Client: The target is the IrrE N-terminal-like domain-containing protein from Bifidobacterium, and the binder is a 94-residue minibinder. I want to go through its mutations one at a time.
Target sequence: MGGVAFGAFYNGEGDPTTTEDMLIETAQRFCDLRERRLGNGLQGVYIRDKHLILLDTRLRGVQLRCVLAHEISHARHMDAGCRVDKWVERRADQEAAMMLVDPMEYAYAEAVYDGNVMGMARELNVLPWVISAYRERLHDDPNLIVQ
Starting binder sequence: MYKEKVMDIFASILLKFLKNNKISWEEFDELYDYVEEKVDKMSEDELEDALKILRSKEFQKAVARIEKSSEKNKEEVAELVISAIYGSRFLRKR

The predicted pose of the binder on its target:
Amino acid sequence: MGGVAFGAFYNGEGDPTTTEDMLIETAQRFCDLRERRLGNGLQGVYIRDKHLILLDTRLRGVQLRCVLAHEISHARHMDAGCRVDKWVERRADQEAAMMLVDPMEYAYAEAVYDGNVMGMARELNVLPWVISAYRERLHDDPNLIVQ
Amino acid sequence: MYKEKVMDIFASILLKFLKNNKISWEEFDELYDYVEEKVDKMSEDELEDALKILRSKEFQKAVARIEKSSEKNKEEVAELVISAIYGSRFLRKR
Repeated sequence: MGGVAFGAFYNGEGDPTTTEDMLIETAQRFCDLRERRLGNGLQGVYIRDKHLILLDTRLRGVQLRCVLAHEISHARHMDAGCRVDKWVERRADQEAAMMLVDPMEYAYAEAVYDGNVMGMARELNVLPWVISAYRERLHDDPNLIVQ
Repeated sequence: MYKEKVMDIFASILLKFLKNNKISWEEFDELYDYVEEKVDKMSEDELEDALKILRSKEFQKAVARIEKSSEKNKEEVAELVISAIYGSRFLRKR
């Protein structure tokens, strides 16, 4: 049966630099990864025809890790960036959450923070939307919590 | 202040042309470096003028025209960039 699922990075023991390095290495297995200013509030983009992920040069810390994980999902699926497809974006958010969030740490944080998304996000070192996406994934497939 | 806004608009435009295959990655990289260098050296007055051009309806029509073209046209993209950096003196004929 296999070990850790492809793209899971929470075993870095909470060290954001180690997680970031693992995400970069994973992205580079699928495509080129470059940093450029993107403009108009855009933080990241995957361009299938160019085999390329671009990240905005202003991304730092938790924003960088979360945006990169989202773009890795697009690269894995070779998503066409020309169409707005909320199901594809929802999948990318959920796959990013699966890459970044340890199920045991999630359960602990949910108990300690009484389900408060902002508190949990701070505890788990992710953006709030990652917590929401993780929660949606569990709701869609409750068997994921059985490890 | 104006530097960030001007650079954001140029970056957005160049990315749009890259995604729509109007320029190649190498052409994007070259134009991006050119824009970054010029914008970094521009005075606040020059940046304010550039921002006014970049937001103008005439400039937006030129962007849209290039987007609708069926072929790559790095020369038109370069001319568009240069016209915004150096002001309207190159656009007066239109």

Consultant: Everything I say about structure and binding here is computed by structure prediction; none of it has been measured.

Client: The first design puts lysine in place of Asp8, on the binder's helix 1. Does it gain or lose affinity for the target?

Consultant: It is predicted to lose affinity, so the parent sequence stays as it is. In the parent, the binder's Asp8 forms salt bridges with the target's Arg37 and Arg58 and packs against its Gly39. With Lys8 the model no longer settles on a confident placement. The likely reason is charge: lysine is positive, and so are both arginines.

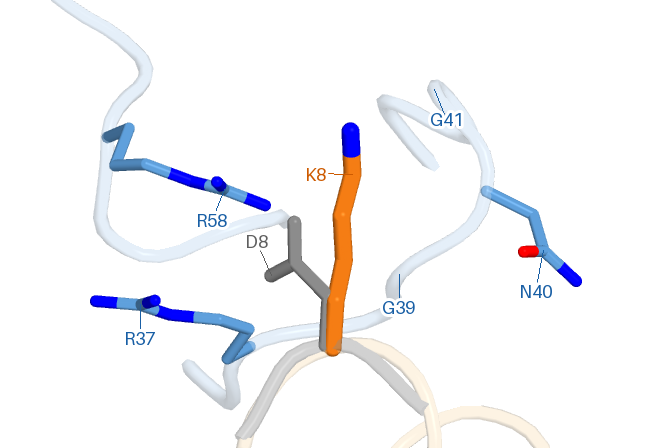
Lysine (orange) in place of Asp8 (gray), laid onto the earlier design's pose, with target residues Arg37, Gly39, Asn40, Gly41 and Arg58 in blue. The close-ups each come from a single predicted structure, whose polar contacts are dashed; the text goes by what most predictions agree on, which may be fewer bonds.

Client: Next is glutamine in place of Leu15, also on helix 1. How does it affect how well the binder recognises the target?

Consultant: Recognition is predicted to suffer, and the parent is kept. Leu15 packs against the target's Leu38 and Val45, both nonpolar. With Gln15 the predicted pose becomes uncertain. Glutamine's polar side chain probably suits that greasy pair less well.

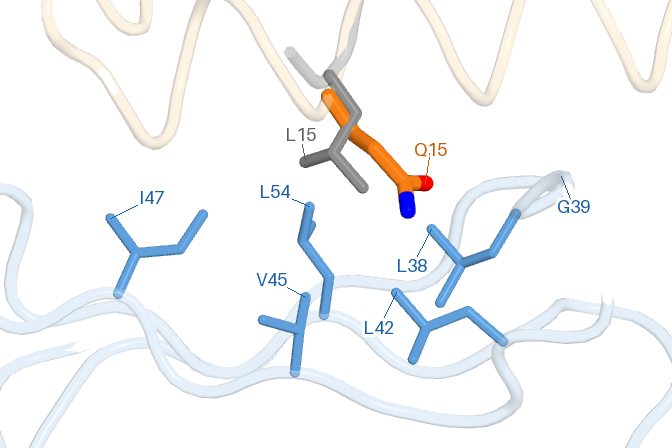
Glutamine in place of Leu15, with target residues Leu38, Gly39, Leu42, Val45, Ile47 and Leu54.

Client: Now a design with two mutations: phenylalanine in place of Asp8, and leucine in place of Phe28 on helix 2. Gain, loss or neutral?

Consultant: Loss, by prediction, and neither mutation is carried forward. The parent's Asp8 pairs with target Arg37 and Arg58, while its Phe28 packs against target Arg36. In the double mutant neither new side chain has a trustworthy position. Phenylalanine has no charge to offer the arginines, which may be part of the problem, but the two changes can't be separated here.

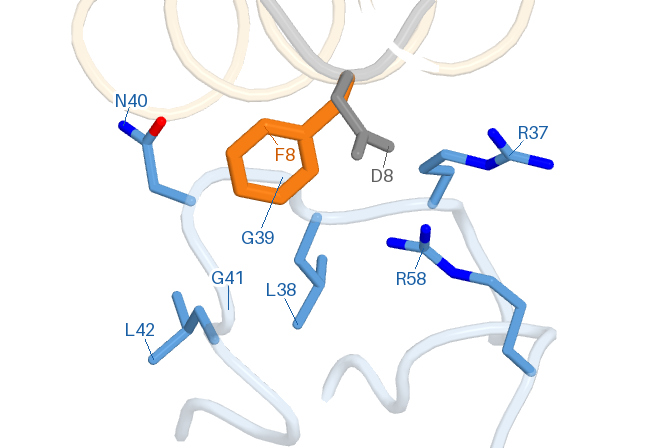
Phenylalanine in place of Asp8, laid onto the earlier design's pose, with target residues Arg37, Leu38, Gly39, Asn40, Gly41, Leu42 and Arg58.

Client: Another pair, both on helix 1: arginine in place of Glu4 and valine in place of Leu18. Should I expect a boost?

Consultant: No, expect a decline; the parent is unchanged. Glu4 makes a salt bridge with target Arg37, and Leu18 packs against target Lys50. The model can't place the double mutant with confidence. Arg4 would set positive charge against positive charge, a plausible cause, though valine's smaller side chain may contribute too.

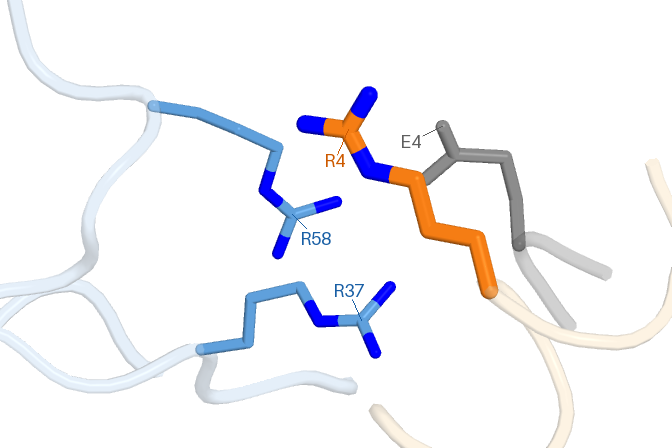
Arginine in place of Glu4, with target residues Arg37 and Arg58.

Client: Back to position 8, with tyrosine in place of Asp8. What does that do to the interaction with the target?

Consultant: It is predicted to loosen it, so Asp8 stays. Once again the salt bridges to target Arg37 and Arg58 are at stake, and no reliable pose replaces them. Tyrosine is polar at its tip but normally uncharged, so it probably can't stand in for aspartate beside two arginines.

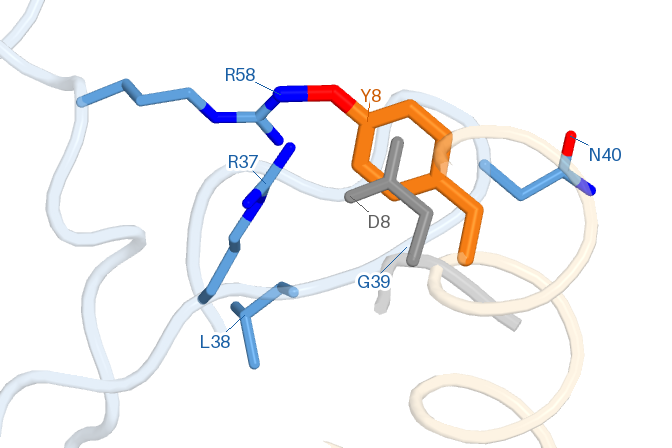
Tyrosine in place of Asp8, with target residues Arg37, Leu38, Gly39, Asn40 and Arg58.

Client: Take glutamine in place of Asn21, in the loop after helix 1. Is affinity gained or lost?

Consultant: Lost, according to the prediction, and Asn21 remains. It hydrogen-bonds to target Lys50 in the parent, whereas Gln21 leaves the modelled complex without a clear answer. Both side chains end in the same amide group, so glutamine's extra length is the likelier difference.

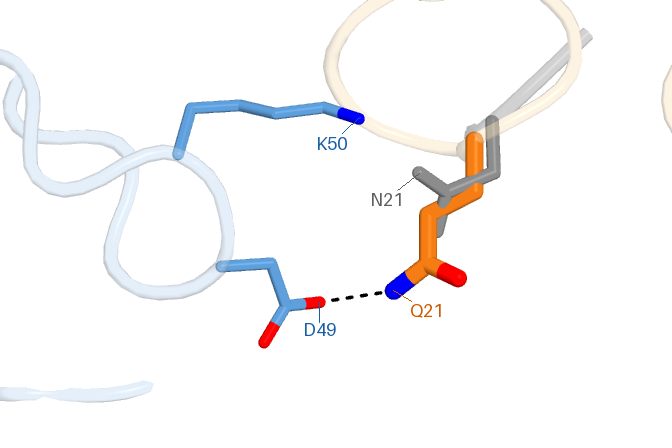
Glutamine in place of Asn21, with target residues Asp49 and Lys50.

Client: Help me understand methionine in place of Leu15. Does recognition change?

Consultant: Recognition is expected to suffer here too, and Leu15 is retained. Its packing against target Leu38 and Val45 is not confidently replaced. Methionine is nonpolar, unlike the glutamine tried earlier, so being greasy does not seem to be enough; leucine's particular shape may matter.

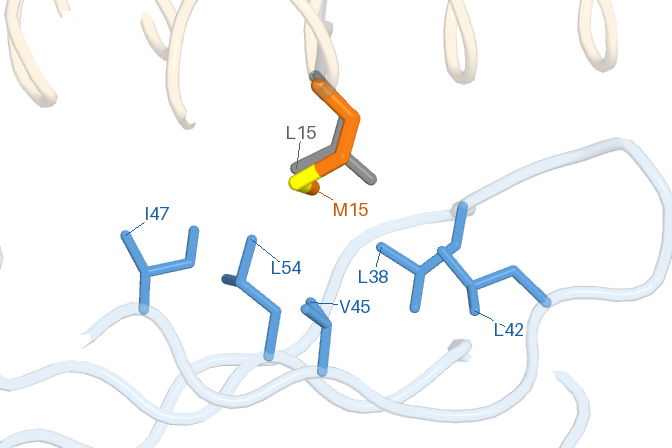
Methionine in place of Leu15, with target residues Leu38, Leu42, Val45, Ile47 and Leu54.

Client: Label this one for me: alanine in place of Met7, on helix 1.

Consultant: Gain, and a large one by prediction. Ala7 joins the parent sequence. Met7 packs against target Arg37, and the much smaller Ala7 still does. Elsewhere, the binder's Asn21 picks up a hydrogen bond to target Asp49, and its Tyr32 now packs against Arg37. Perhaps the smaller side chain lets the surrounding residues fit better, but the contacts alone don't prove it.

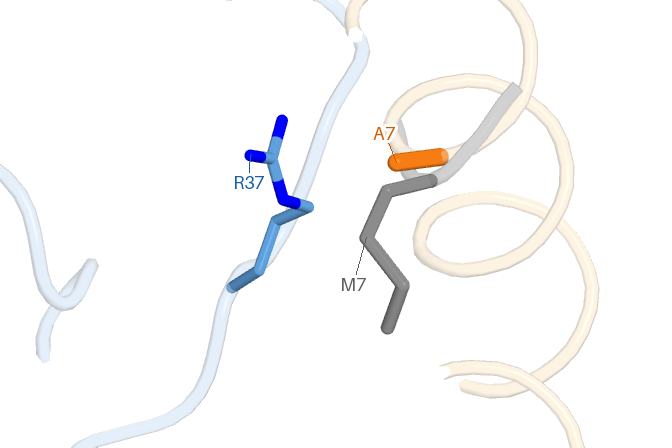
Alanine in place of Met7, with target residue Arg37.

Client: With Ala7 in the parent, should I expect glutamate in place of Asp8 to boost binding?

Consultant: No, expect a steep decline; Asp8 stays. Glutamate keeps the negative charge, yet the model finds no dependable replacement for the salt bridges to target Arg37 and Arg58 or the packing on Gly39. Since the charge is the same, the longer side chain is the probable culprit.

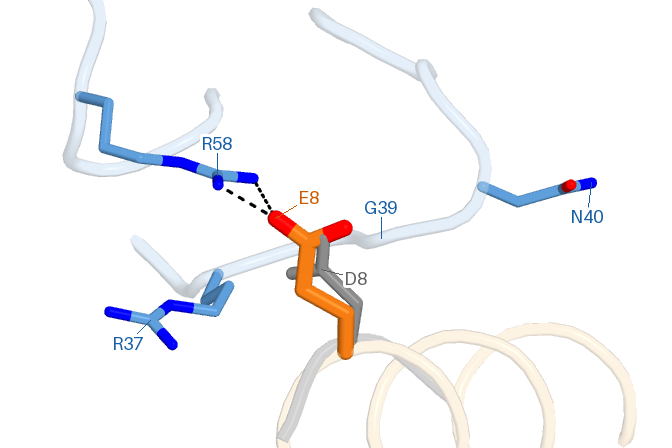
Glutamate in place of Asp8, with target residues Arg37, Gly39, Asn40 and Arg58.

Client: What does methionine in place of Ala11, on helix 1, do to the interaction?

Consultant: It is predicted to loosen it severely, and the parent keeps Ala11. That alanine packs against target Arg37 and Leu38. Met11 still meets Arg37 but loses Leu38, and the binder's Glu4 loses its salt bridge with Arg37. The larger side chain probably crowds a tight spot.

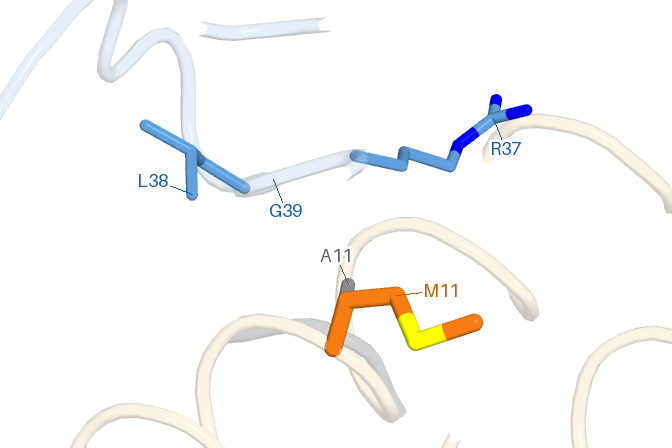
Methionine in place of Ala11, with target residues Arg37, Leu38 and Gly39.

Client: Two more together on helix 1: aspartate in place of Glu4 and tryptophan in place of Lys19. Gain or loss of affinity?

Consultant: A predicted gain, and both mutations enter the parent. Asp4 keeps the salt bridge with target Arg37 that Glu4 made. Lys19 packs only against target Ile47, while Trp19 reaches Val45, Ile47 and Gly81. Tryptophan's broad nonpolar surface is a reasonable explanation, but the two were tested together, so the credit can't be divided.

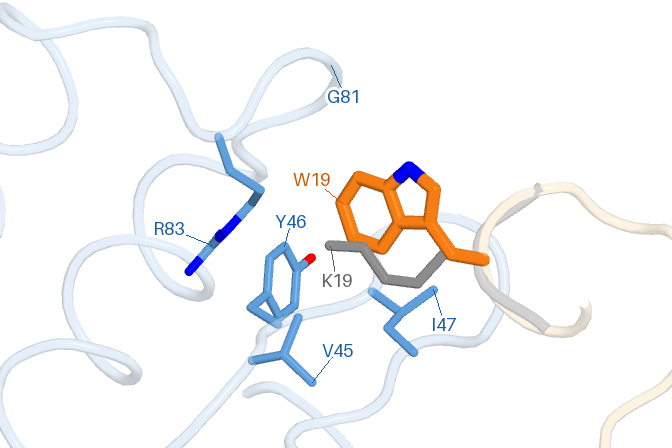
Tryptophan in place of Lys19, with target residues Val45, Tyr46, Ile47, Gly81 and Arg83.

Client: Glutamate in place of Asp8 again, now in this updated parent. How does recognition fare?

Consultant: It is again predicted to suffer badly, so aspartate holds its place. The new neighbours at positions 4 and 19 don't rescue it: the salt bridges to target Arg37 and Arg58 still have no confident substitute. Side-chain length remains the simplest inference, as the charge is unchanged.

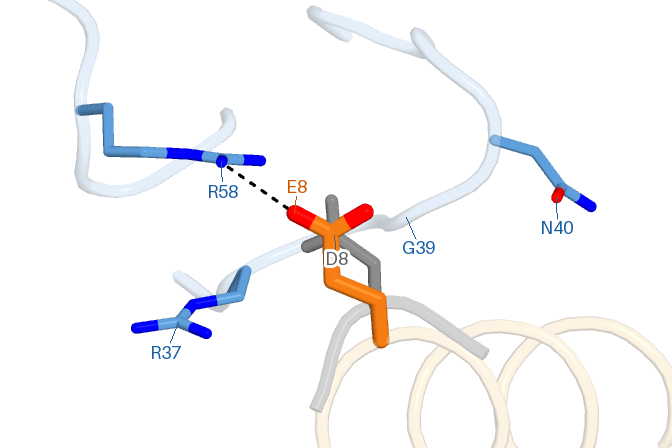
Glutamate in place of Asp8 in the updated parent, with target residues Arg37, Gly39, Asn40 and Arg58.

Client: How would you label tyrosine in place of Ile23, in the loop before helix 2?

Consultant: Loss, by prediction; Ile23 stays. It hardly contacts the target, brushing only Lys50. Tyr23 hydrogen-bonds to Lys50 through its backbone, and the binder's Asp33 gains a salt bridge with target Arg36. Against that, Ser12 loses its backbone hydrogen bond with target Leu38, Asn21 its bond to Asp49, and Phe28 its packing on Arg36. The bulkier residue may shift the binder slightly, trading good contacts for fewer new ones.

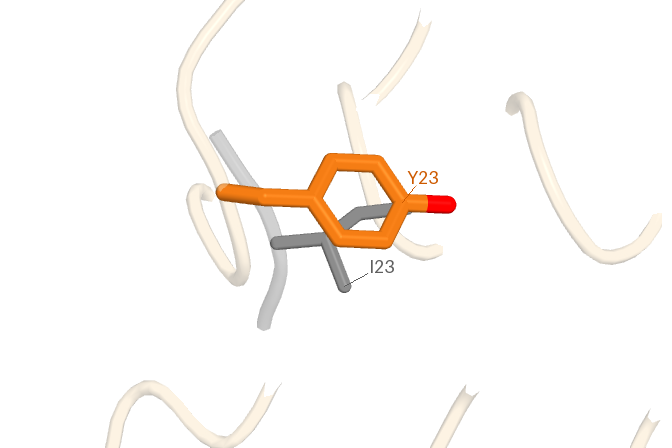
Tyrosine in place of Ile23, where no target residue is close enough to be drawn.

Client: Should I expect tyrosine in place of Phe28, on helix 2, to boost binding?

Consultant: Yes, a boost is predicted, and Tyr28 is carried forward. Both the old and the new side chain pack against target Arg36, so the listed contacts don't explain the gain. Tyrosine keeps the aromatic ring and adds a hydroxyl, which may sit more comfortably near a charged, water-exposed arginine.

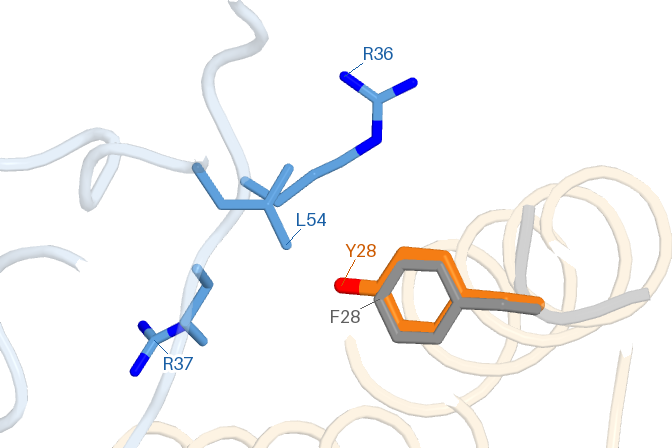
Tyrosine in place of Phe28, with target residues Arg36, Arg37 and Leu54.

Client: What does aspartate in place of Glu75, on helix 5, do to the interaction?

Consultant: Nothing notable; the interaction is predicted to hold, and the parent keeps Glu75. Neither side chain has a lasting contact with the target, and both are negative. A quiet result is what one would expect from so mild a swap away from the interface.

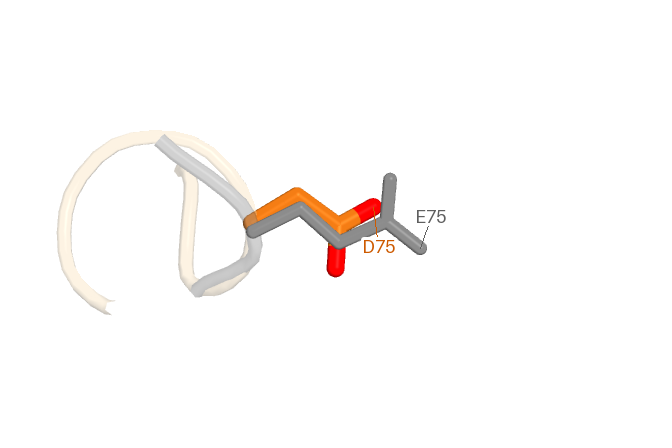
Aspartate in place of Glu75, where no target residue is close enough to be drawn.

Client: Now leucine in place of Ala11, combined with glutamine in place of Tyr28. Is affinity gained or lost?

Consultant: Lost, and heavily, in the prediction; neither mutation is kept. Ala11 packs against target Arg37 and Leu38, and Tyr28 against target Arg36. The double mutant gives no confident view of either replacement. Leucine may be too large at position 11, as methionine seemed to be, and glutamine lacks an aromatic ring, but their shares can't be told apart.

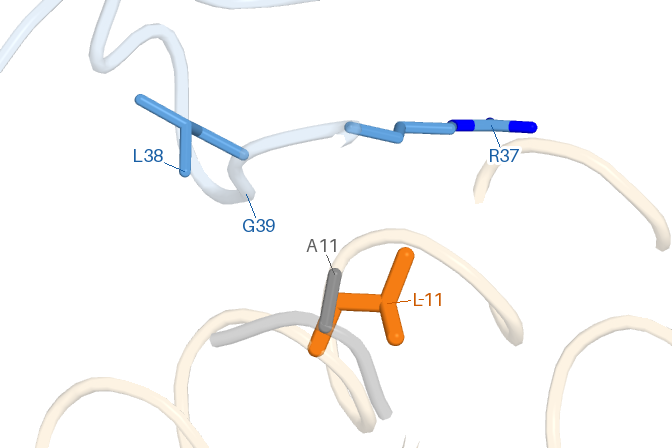
Leucine in place of Ala11, with target residues Arg37, Leu38 and Gly39.

Client: And glutamine at two places at once, replacing both Leu15 and Asn21? How is recognition affected?

Consultant: It is predicted to suffer greatly, and the parent stands. Leu15 packs against target Leu38 and Val45; Asn21 hydrogen-bonds to target Asp49 and Lys50. Neither glutamine gets a settled position. Each swap was also unfavourable alone in the starting sequence, so a polar residue at 15 and a longer one at 21 may both be costly.

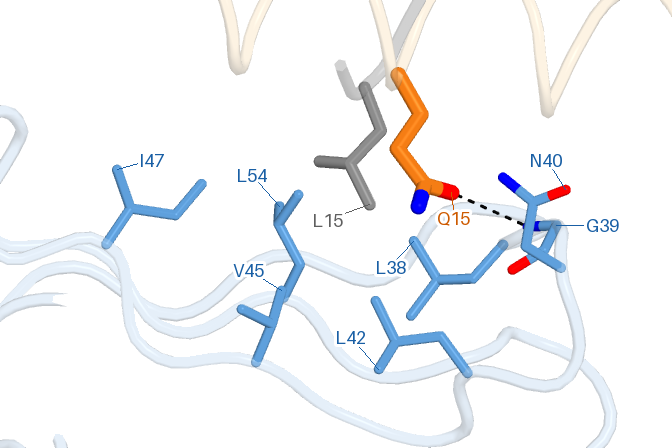
Glutamine in place of Leu15, with target residues Leu38, Gly39, Asn40, Leu42, Val45, Ile47 and Leu54.

Client: Gain, loss or neutral for methionine in place of Ser12, on helix 1?

Consultant: Loss, a large one by prediction, so Ser12 remains. It hydrogen-bonds to target Asn40, and its backbone bonds with the backbone of Leu38. Met12 packs against Gly39 and Asn40 instead, both hydrogen bonds go, and the binder's Leu18 loses its packing on Ile47. Methionine's nonpolar side chain can't replace serine's hydrogen bond.

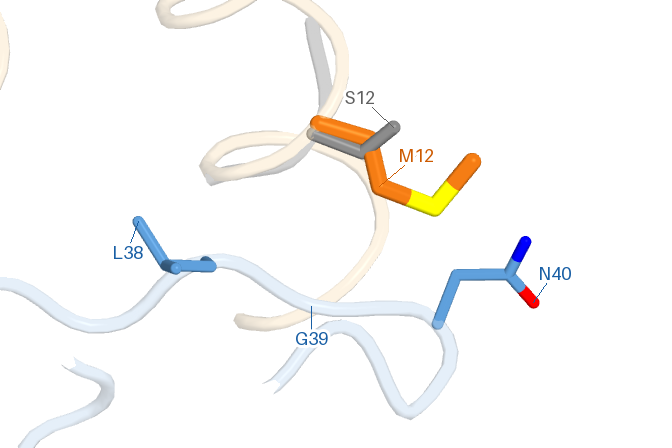
Methionine in place of Ser12, with target residues Leu38, Gly39 and Asn40.

Client: Which sequence comes out on top?

Consultant: The parent as it now stands, with Asp4, Ala7, Trp19 and Tyr28. It is predicted to bind far better than the starting sequence.
Final binder sequence: MYKDKVADIFASILLKFLWNNKISWEEYDELYDYVEEKVDKMSEDELEDALKILRSKEFQKAVARIEKSSEKNKEEVAELVISAIYGSRFLRKR

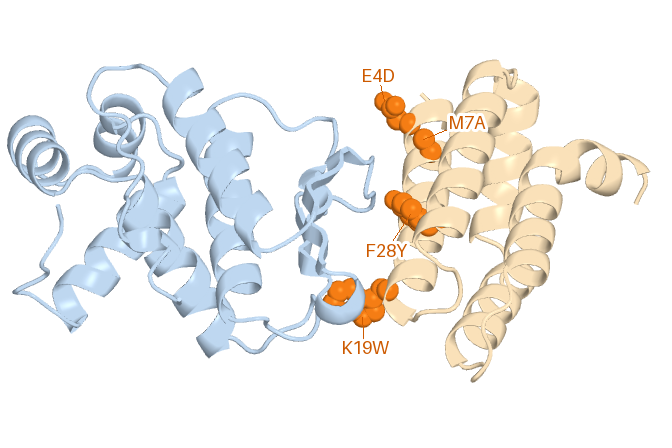
The whole final complex, with the target pale blue, the binder pale orange and the side chains that differ from the start shown as orange spheres.

Client: So what does this target want from a binder?

Consultant: The predictions favor negative charge facing the target's arginines. Asp8 is the clearest case: lysine, tyrosine and even glutamate all lose there on their own, so both charge and length seem to matter. Position 4 also appears to want an acid, though its changes always came with others. Asp29, never varied, makes a salt bridge with Arg36.

Along helix 1, they favor small residues at 7 and 11, serine at 12, and leucine at 15, packed against Leu38 and Val45. Tryptophan at 19 looks useful over Val45 and Ile47, but it arrived together with Asp4. In the loop, asparagine at 21 is preferred to glutamine.

On helix 2, tyrosine at 28 is favored over phenylalanine. Trp25 and Tyr32 were never varied, so their value is inferred only from their contacts, Trp25 with Leu52 and Leu54 among others, and Tyr32 with Arg36 and Arg37.

What to avoid, on these predictions, is positive charge near Arg37 and Arg58, bulk at position 11, and swaps at 8, 15 or 21 that look conservative but change a side chain's length or shape.